Antibody binding to an actinomycete carrier domain

This site on a carrier domain-containing protein from Actinomycetes poses a mixed chemical problem. Its mostly helical surface places exposed methionine, leucine and isoleucine side chains near glutamates and an arginine, so an antibody Fv must cover nonpolar patches while accommodating charges. All structures and outcomes here come from computation, not measurement.

Target sequence: MSDSTTANDTRDILGGYVQELIGIEEVGQDDLLLDIGGNSLIATMLANRVELAWDFRPTMIELMTCKFGELVDLCTERRGFHGK

Starting Fv: VH: EVQLVESGGDLVKPGGSLKLSCAASRFTFSDYGFSWVRQTPDKRLEWVATILTSGSLKYYPDSVKGRFTISRDNAKNTLYLQMSSLRSEDTAMYYCARYDDDFIAYWGQGTSVTVSS VL: DVVMTQTPLSLPVSLGDQASISCRSSQSVLNPFGITALHWYLQKPGQSPKVLMYKVSNRASGVSDRFSGSGSGTDFTLKISRVEAEDLGVYFCSQNLGVEVTFGAGTKLELK

Predicted complex (target, then binder):
Amino acid sequence: MSDSTTANDTRDILGGYVQELIGIEEVGQDDLLLDIGGNSLIATMLANRVELAWDFRPTMIELMTCKFGELVDLCTERRGFHGK
Amino acid sequence: EVQLVESGGDLVKPGGSLKLSCAASRFTFSDYGFSWVRQTPDKRLEWVATILTSGSLKYYPDSVKGRFTISRDNAKNTLYLQMSSLRSEDTAMYYCARYDDDFIAYWGQGTSVTVSS
Amino acid sequence: DVVMTQTPLSLPVSLGDQASISCRSSQSVLNPFGITALHWYLQKPGQSPKVLMYKVSNRASGVSDRFSGSGSGTDFTLKISRVEAEDLGVYFCSQNLGVEVTFGAGTKLELK
């Protein structure tokens, strides 16, 4: 899968998780989980879903500090290690 | 058990450059974030740089921003600190540190950097 | 910039004494996800720092139950119920509300 296609797929899947877990319609590139309703429970549930999907787990410091677009980039990079 | 081994510390003159390495083993390197933390001669600890599991997510305090660059090579299980425009106040023992999720849990043995004329 | 203030800076003890070390932060160290990001490290003579306690009251693996951590908000305490020779060294508290990390100046636990 090309980087562009993988990045778009990652954005859609990760965005879907965030939308469902927080209960919002849209997630912007510059959103922080904290600013859109995230907390440690939601961050843990997001990490669980990412781990199930792509066999790696974003760290709590990443979930706390990264913008959504940065999380997409991180997941795109890391899922490439596992070929998913 | 986690193993972190720093190297590359040396005596350098002010304005000089130096690259430190931290060789990591006995864990999956790509799963973790890392910091460099230095201990100055007065024994105070000072955070110097952080890199997350993405090699592009890097953070620095103002005291070193623009002079120091943290990087990682996941294929070689190695963390780096490129230092330039070195000053006498950069003299310290430099430690490689690994995060367990959201706190520093493991420290290497350190490598000594001395900046002196 | 979160300033961590430790007291005392030097703590002379006899073996078997109880010891108490204070760490105060210039602002709350409760991070945005509701975790109090206050940690303790011990640096024994000639060694690098090693994690002792994390997130206030959790002992790191292999740390004796003689150590306990407590506190909230900006005021934190590390206690040693019975000091042993292997406890001697410098104790640092630390915070990391995010990626930025600051440390206290250290408390040297030493024999009288």
């Amino acid at each position: 899968m090309s980087d562009s296609t993988t990045a778009n797929d990652t954005r859609d899947i990760l965005g879907g998780y965030v939308q469902e877990l927080i209960g919002i319609e849209e997630v912007g590139q510059d959103d922080l989980l904290l600013d859109i309703g995230g907390n440690s429970l939601i961050a843990t549930m997001l990490a669980n879903r990412v781990e199930l999907a792509w066999d790696f787990r974003p760290t709590m410091i990443e979930l706390m500090t990264c913008k959504f677009g940065e999380l997409v980039d991180l997941c795109t990079e890391r899922r490439g290690f596992h070929g998913k | 058990e986690v193993q972190l081994v720093e190297s590359g510390g040396d005596l350098v003159k002010p304005g000089g450059s130096l690259k430190l390495s931290c060789a990591a083993s006995r864990f999956t390197f790509s799963d973790y974030g890392f910091s460099w933390v230095r201990q100055t001669p007065d024994k105070r600890l000072e955070w110097v740089a952080t890199i997350l599991t993405s090699g592009s997510l890097k953070y620095y305090p103002d005291s070193v921003k623009g002079r120091f660059t943290i990087s990682r090579d996941n294929a070689k299980n190695t963390l780096y600190l490129q230092m330039s425009s070195l000053r006498s106040e950069d003299t310290a023992m430099y430690y490689c540190a690994r995060y367990d999720d959201d706190f520093i849990a493991y420290w290497g043995q350190g490598t000594s950097v001395t900046v002196s004329s | 910039d979160v300033v961590m203030t430790q007291t005392p800076l030097s703590l002379p003890v006899s073996l078997g004494d109880q010891a108490s070390i204070s760490c105060r932060s210039s602002q709350s160290v409760l991070n945005p996800f509701g975790i109090t990001a206050l940690h303790w490290y011990l640096q024994k003579p000639g060694q690098s720092p090693k994690v002792l306690m994390y997130k206030v009251s959790n002992r790191a693996s292999g740390v004796s139950d003689r150590f306990s951590g407590s506190g909230s908000g900006t005021d934190f305490t590390l206690k040693i119920s019975r000091v042993e020779a292997e406890d001697l060294g410098v104790y640092f508290c630390s915070q990391n509300l995010g990626v930025e990390v600051t440390f206290g100046a250290g408390t040297k636990l030493e024999l009288k």

Numbering runs sequentially along each chain, not by an antibody scheme. The starting design is the current lead until a variant replaces it.

Step 1. The model predicts that light-chain Val99Leu leaves binding about the same. This CDR-L3 valine rests against target Ile61 and Thr65, and leucine touches the same residues. The extra carbon finds no new partner, and valine stays.

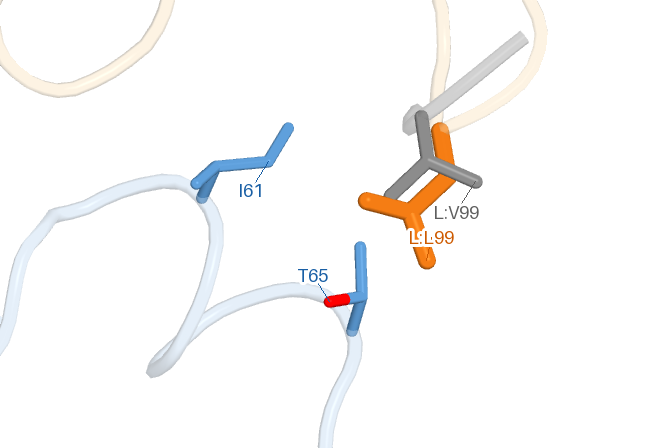
Light-chain Val99Leu beside target Ile61 and Thr65, with the old side chain gray, the new one orange and target residues blue. Throughout, dashed lines are the polar contacts of just the one model drawn; a bond that most other predictions lack is treated as absent in the text.

Step 2. Carrying heavy-chain Leu52Pro, the binder is predicted to bind far worse than the current lead. Leucine in CDR-H2 lies against target Glu62, while the proline variant cannot be placed reliably on the target. Proline has less reach and constrains the backbone, either of which could disturb this loop. Leucine stays.

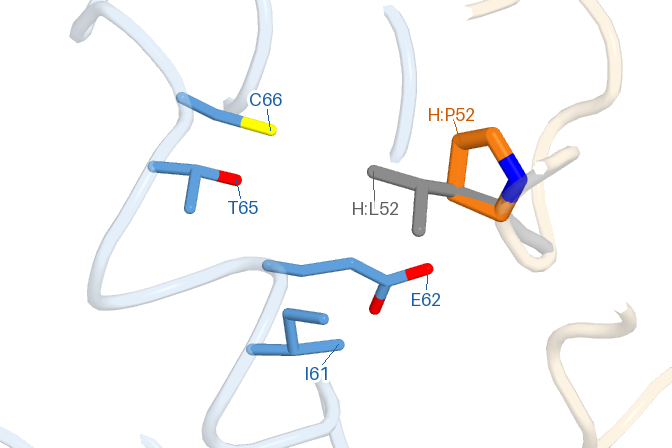
Heavy-chain Leu52Pro, laid onto the earlier design's pose, with target Ile61, Glu62, Thr65 and Cys66.

Step 3. Heavy-chain Leu52Val probably makes a far worse binder, by the model's estimate. Again, leucine's contact with target Glu62 gives way to an uncertain pose. Valine is nonpolar and lacks proline's ring, so the shared problem may be the loss of leucine's length and shape. The mutation is dropped.

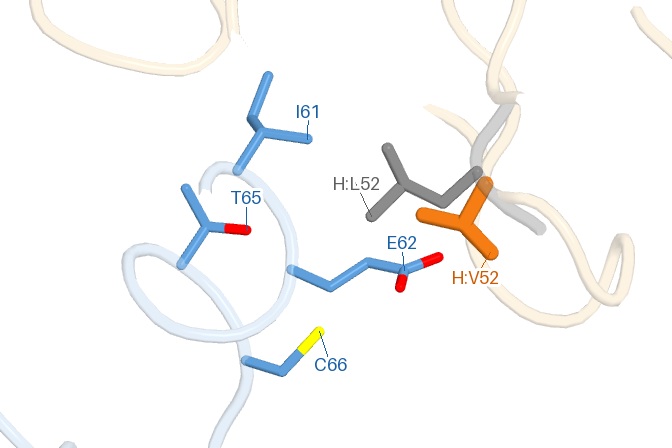
Heavy-chain Leu52Val, superimposed on the earlier design's pose, with target Ile61, Glu62, Thr65 and Cys66.

Step 4. For light-chain Asn31Ser, the computed verdict is a greatly impaired binder. The CDR-L1 asparagine touches target Met64, and with serine no dependable complex emerges. Serine is polar too, but may be too short to replace the amide. Asparagine stays.

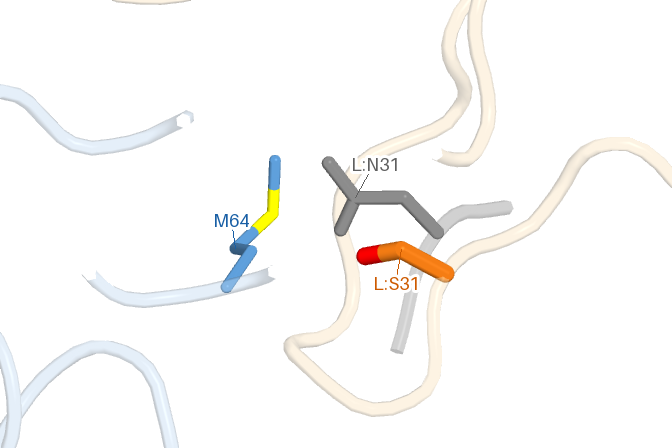
Light-chain Asn31Ser near target Met64.

Step 5. The model says light-chain Asn31Leu greatly weakens the interface. Leucine might seem a natural partner for target Met64, yet this variant also lacks a reliable pose and is dropped. Since neither a smaller polar residue nor a similarly sized nonpolar one substitutes, the amide may help shape CDR-L1. The methionine contact alone does not explain the result.

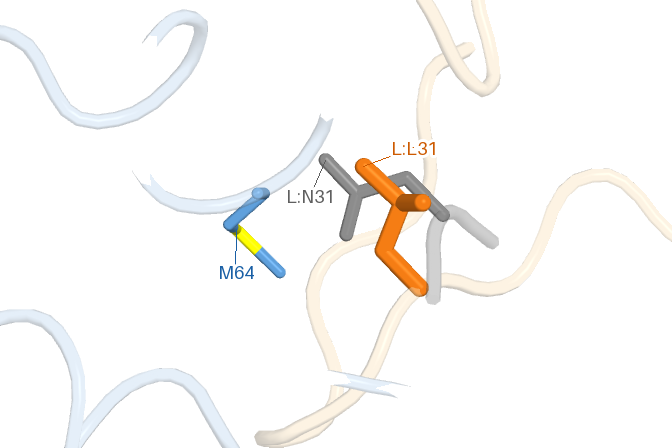
Light-chain Asn31Leu near target Met64.

Step 6. With heavy-chain Asp101Val, predicted binding falls far below that of the current lead. This CDR-H3 aspartate sits against target Thr59 and Met60 and hydrogen-bonds to the Met60 backbone. Valine's side chain cannot make that bond, which may be why the model finds no convincing arrangement. Aspartate stays.

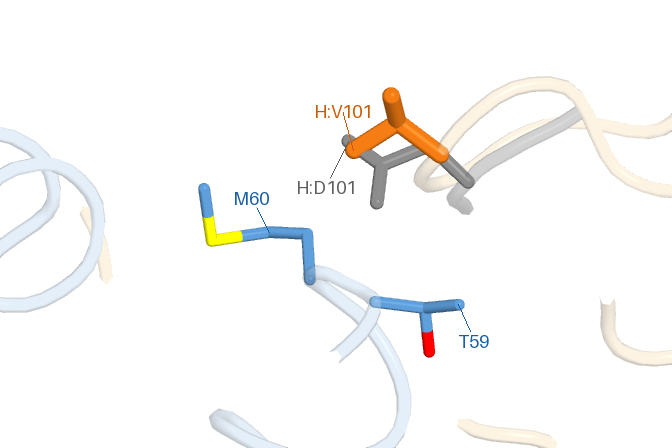
Heavy-chain Asp101Val with target Thr59 and Met60.

Step 7. Heavy-chain Leu57Lys likely gives a better binder in the model. The CDR-H2 leucine merely rests on target Glu70. Lysine keeps that contact, adds a salt bridge to it and reaches target Cys66. Heavy-chain Ser54 loses its contact with target Leu74 and its hydrogen bond to target Glu77, but the charge pairing appears to outweigh this. The variant becomes the current lead.

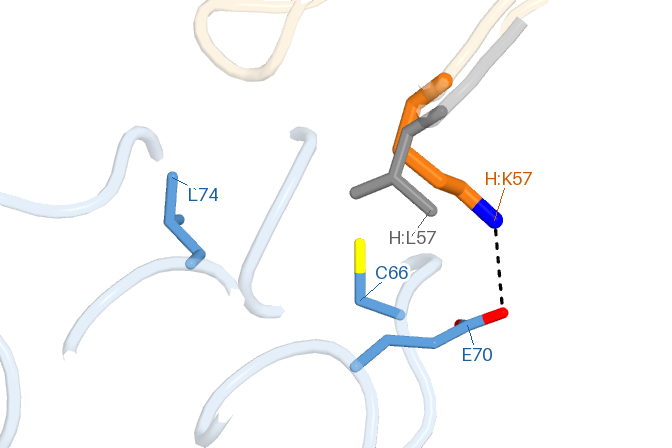
Heavy-chain Leu57Lys with target Cys66, Glu70 and Leu74.

Step 8. The predicted verdict on light-chain Phe33Val is a far poorer binder. This CDR-L1 phenylalanine nestles among target Leu33, Leu34, Gly38, Asn39, Ser40, Ala43, Met60, Leu63 and Met64, and its backbone hydrogen-bonds to that of Ser40. With valine, the pose becomes uncertain. A small branched side chain probably cannot fill the space the ring occupies, and phenylalanine stays.

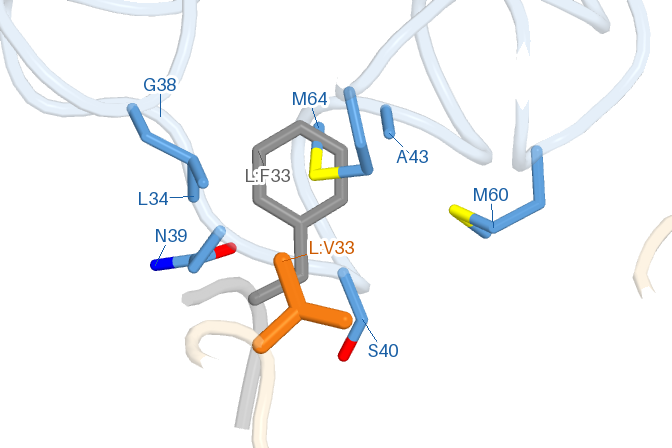
Light-chain Phe33Val among target Leu34, Gly38, Asn39, Ser40, Ala43, Met60 and Met64.

Step 9. According to the model, heavy-chain Tyr32His leaves the interface about as strong as before. Neither ring makes lasting contact with the target from this CDR-H1 position, which fits the neutral result. Tyrosine stays.

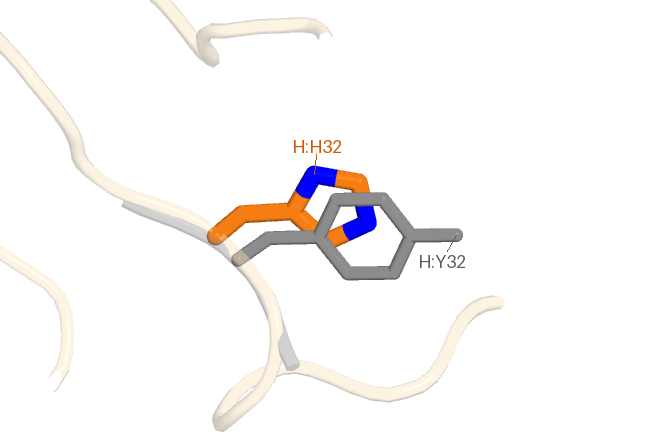
Heavy-chain Tyr32His, with no target residue close enough to be drawn.

Step 10. Carrying heavy-chain Gly33Val, the binder improves on the current lead in predicted binding. Glycine at this CDR-H1 position has no side chain and no consistent target contact, whereas valine meets target Thr59 and Ile61. Its methyl groups probably fill a gap beside nonpolar surface. This variant, which retains heavy-chain Lys57, becomes the current lead.

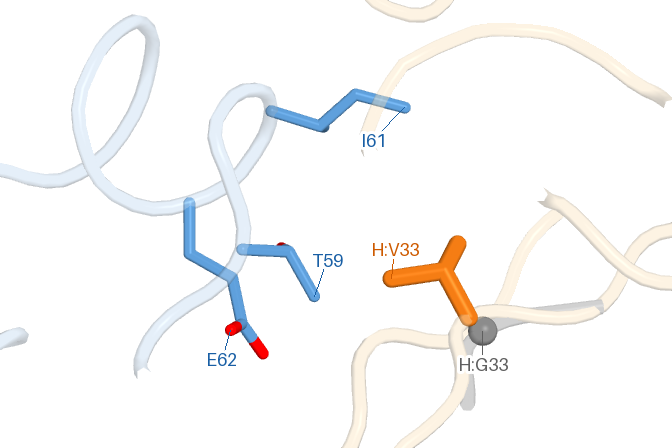
Heavy-chain Gly33Val with target Thr59, Ile61 and Glu62.

Step 11. Heavy-chain Tyr59Gln is expected to give a worse binder. The CDR-H2 tyrosine only grazes target Thr65, and glutamine makes no persistent contact. Elsewhere, heavy-chain Lys57 gains a hydrogen bond to the target Thr65 backbone, and heavy-chain Asp101 gains a backbone-to-backbone bond with target Ile61. These contacts do not explain the decline, though the ring may support neighbouring binder residues. Tyrosine stays.

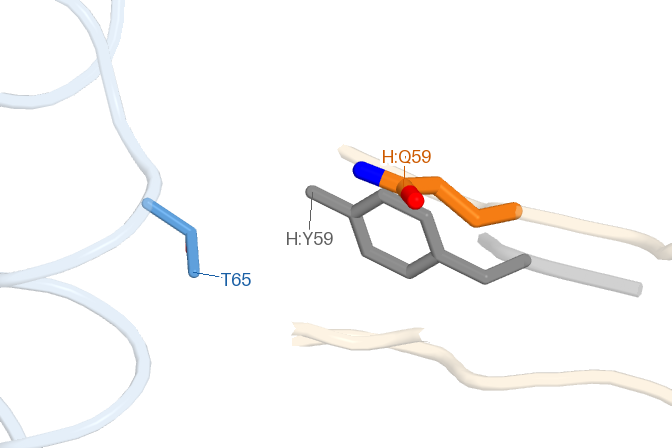
Heavy-chain Tyr59Gln near target Thr65.

Step 12. For heavy-chain Asp101Ile, the model's verdict is severely impaired binding. Aspartate touches target Met60 and hydrogen-bonds to its backbone, while the isoleucine variant has no trustworthy pose. As with valine, hydrocarbon seems unable to replace a polar partner for that backbone. The mutation is dropped.

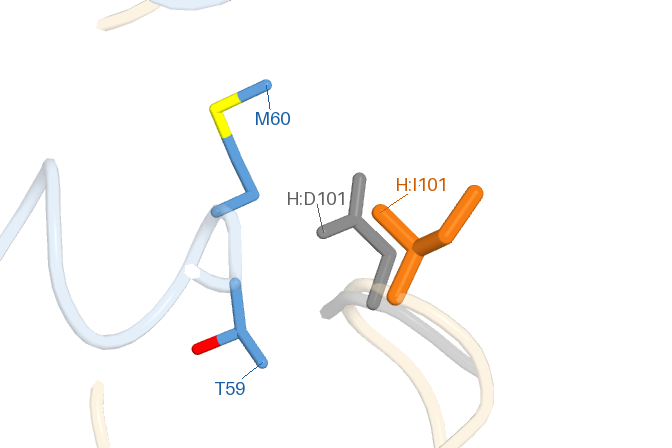
Heavy-chain Asp101Ile with target Thr59 and Met60.

Step 13. The model says heavy-chain Ser30Ile strengthens the interface. In the current lead, this CDR-H1 serine only hydrogen-bonds to target Arg78 through its backbone. Isoleucine preserves that bond and also lies against Arg78 and target Phe81. The arginine's carbon chain and the aromatic ring plausibly suit a larger nonpolar neighbour. The variant becomes the current lead.

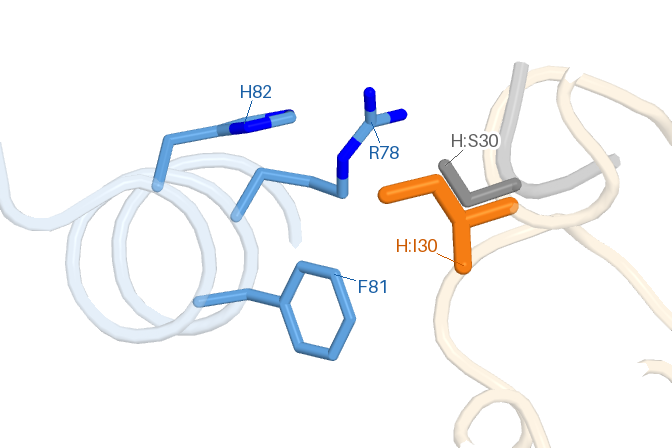
Heavy-chain Ser30Ile with target Arg78, Phe81 and His82.

Step 14. With heavy-chain Asp31Asn, predicted binding is essentially unchanged. The salt bridge from this CDR-H1 residue to target Arg78 becomes a hydrogen bond. Light-chain Phe33 gains contact with target Leu33 and a backbone-to-backbone bond with target Ser40, while heavy-chain Ser54 loses a contact it had regained with target Leu74. A neutral polar partner seems adequate for the arginine, although those shifts may mask a cost. Aspartate stays.

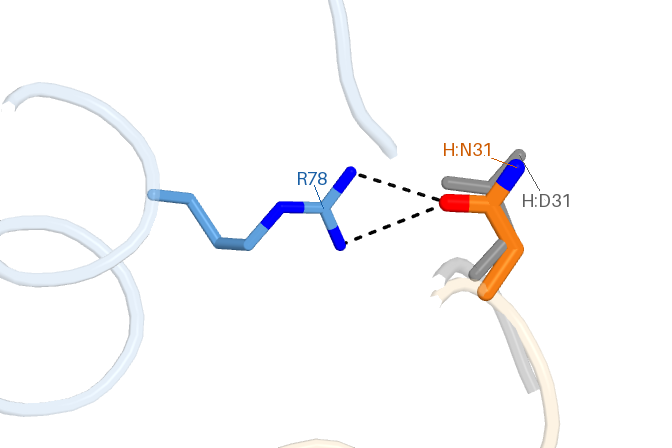
Heavy-chain Asp31Asn beside target Arg78.

Step 15. Heavy-chain Asp101Val, now made in the current lead, again gives a far worse predicted binder. Valine only brushes target Thr59, Met60 and Ile61, and the hydrogen bond to the Met60 backbone is gone. Heavy-chain Asp102 also loses contact with Met60. The gains elsewhere apparently cannot offset losing this polar attachment, so aspartate stays.

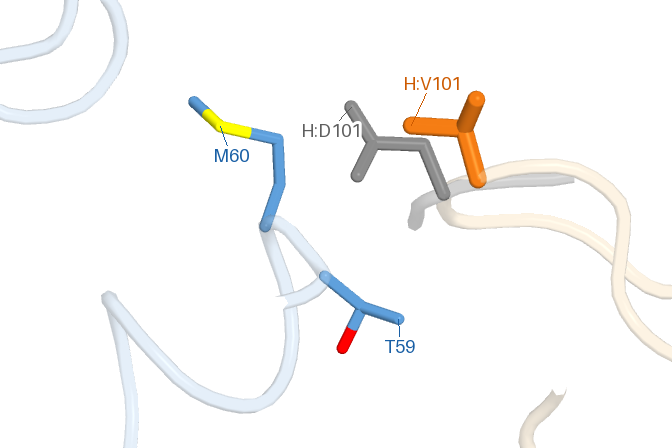
Heavy-chain Asp101Val in the later design, with target Thr59 and Met60.

Step 16. The computed verdict on heavy-chain Leu52Thr is a much weaker binder. Threonine still touches target Glu62, and heavy-chain Asp101 gains a backbone-to-backbone bond with target Ile61. However, heavy-chain Ser54 loses target Leu74, and light-chain Val99 loses target Thr65. Proline, valine and threonine are all shorter than leucine, suggesting that its reach helps seat the surrounding interface. Leucine stays.

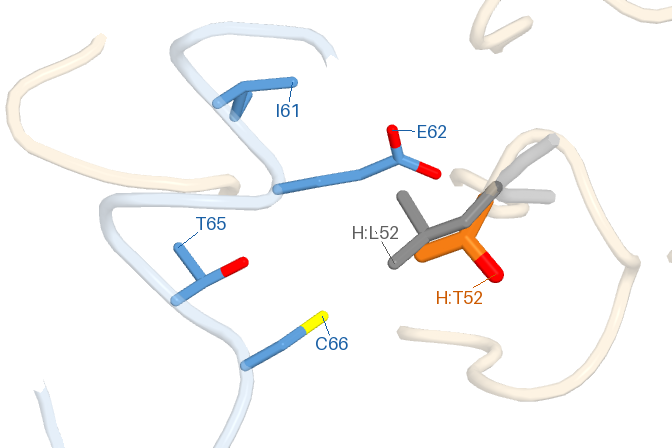
Heavy-chain Leu52Thr with target Ile61, Glu62, Thr65 and Cys66.

The best design comes from step 13 and carries heavy-chain Ser30Ile, Gly33Val and Leu57Lys. It is predicted to bind far better than the starting Fv, and its interface is modelled with confidence.

Final Fv: VH: EVQLVESGGDLVKPGGSLKLSCAASRFTFIDYVFSWVRQTPDKRLEWVATILTSGSKKYYPDSVKGRFTISRDNAKNTLYLQMSSLRSEDTAMYYCARYDDDFIAYWGQGTSVTVSS VL: DVVMTQTPLSLPVSLGDQASISCRSSQSVLNPFGITALHWYLQKPGQSPKVLMYKVSNRASGVSDRFSGSGSGTDFTLKISRVEAEDLGVYFCSQNLGVEVTFGAGTKLELK

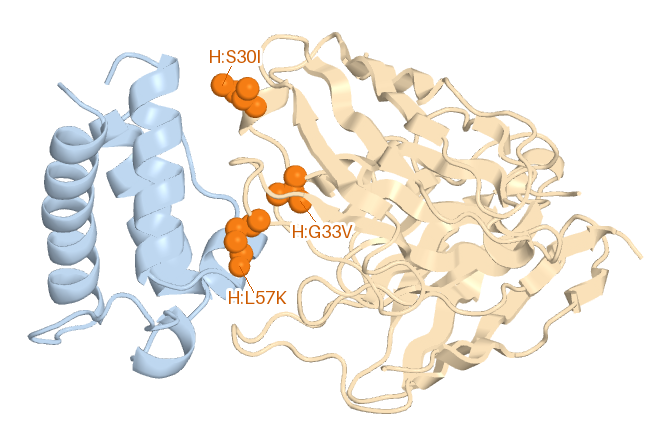
The whole final complex, with the target pale blue, the binder pale orange and side chains that differ from the start as orange spheres.

Against this target, the predictions favor a large aromatic side chain at light-chain 33, near target Leu34, Met60 and Met64, with asparagine retained at light-chain 31. They favor aspartate at heavy-chain 101 for the target Met60 backbone, and leucine at heavy-chain 52 against target Glu62, which heavy-chain Thr53 also hydrogen-bonds. The modelled gains come from lysine at heavy-chain 57 opposite target Glu70, valine at heavy-chain 33 against target Thr59 and Ile61, and isoleucine at heavy-chain 30 against target Arg78 and Phe81.

The predictions tolerate valine or leucine at light-chain 99, aspartate or asparagine at heavy-chain 31, and tyrosine or histidine at heavy-chain 32. They argue against shrinking light-chain Phe33 or heavy-chain Leu52, replacing heavy-chain Tyr59 with glutamine, swapping light-chain Asn31 for serine or leucine, and putting branched hydrocarbon in place of heavy-chain Asp101.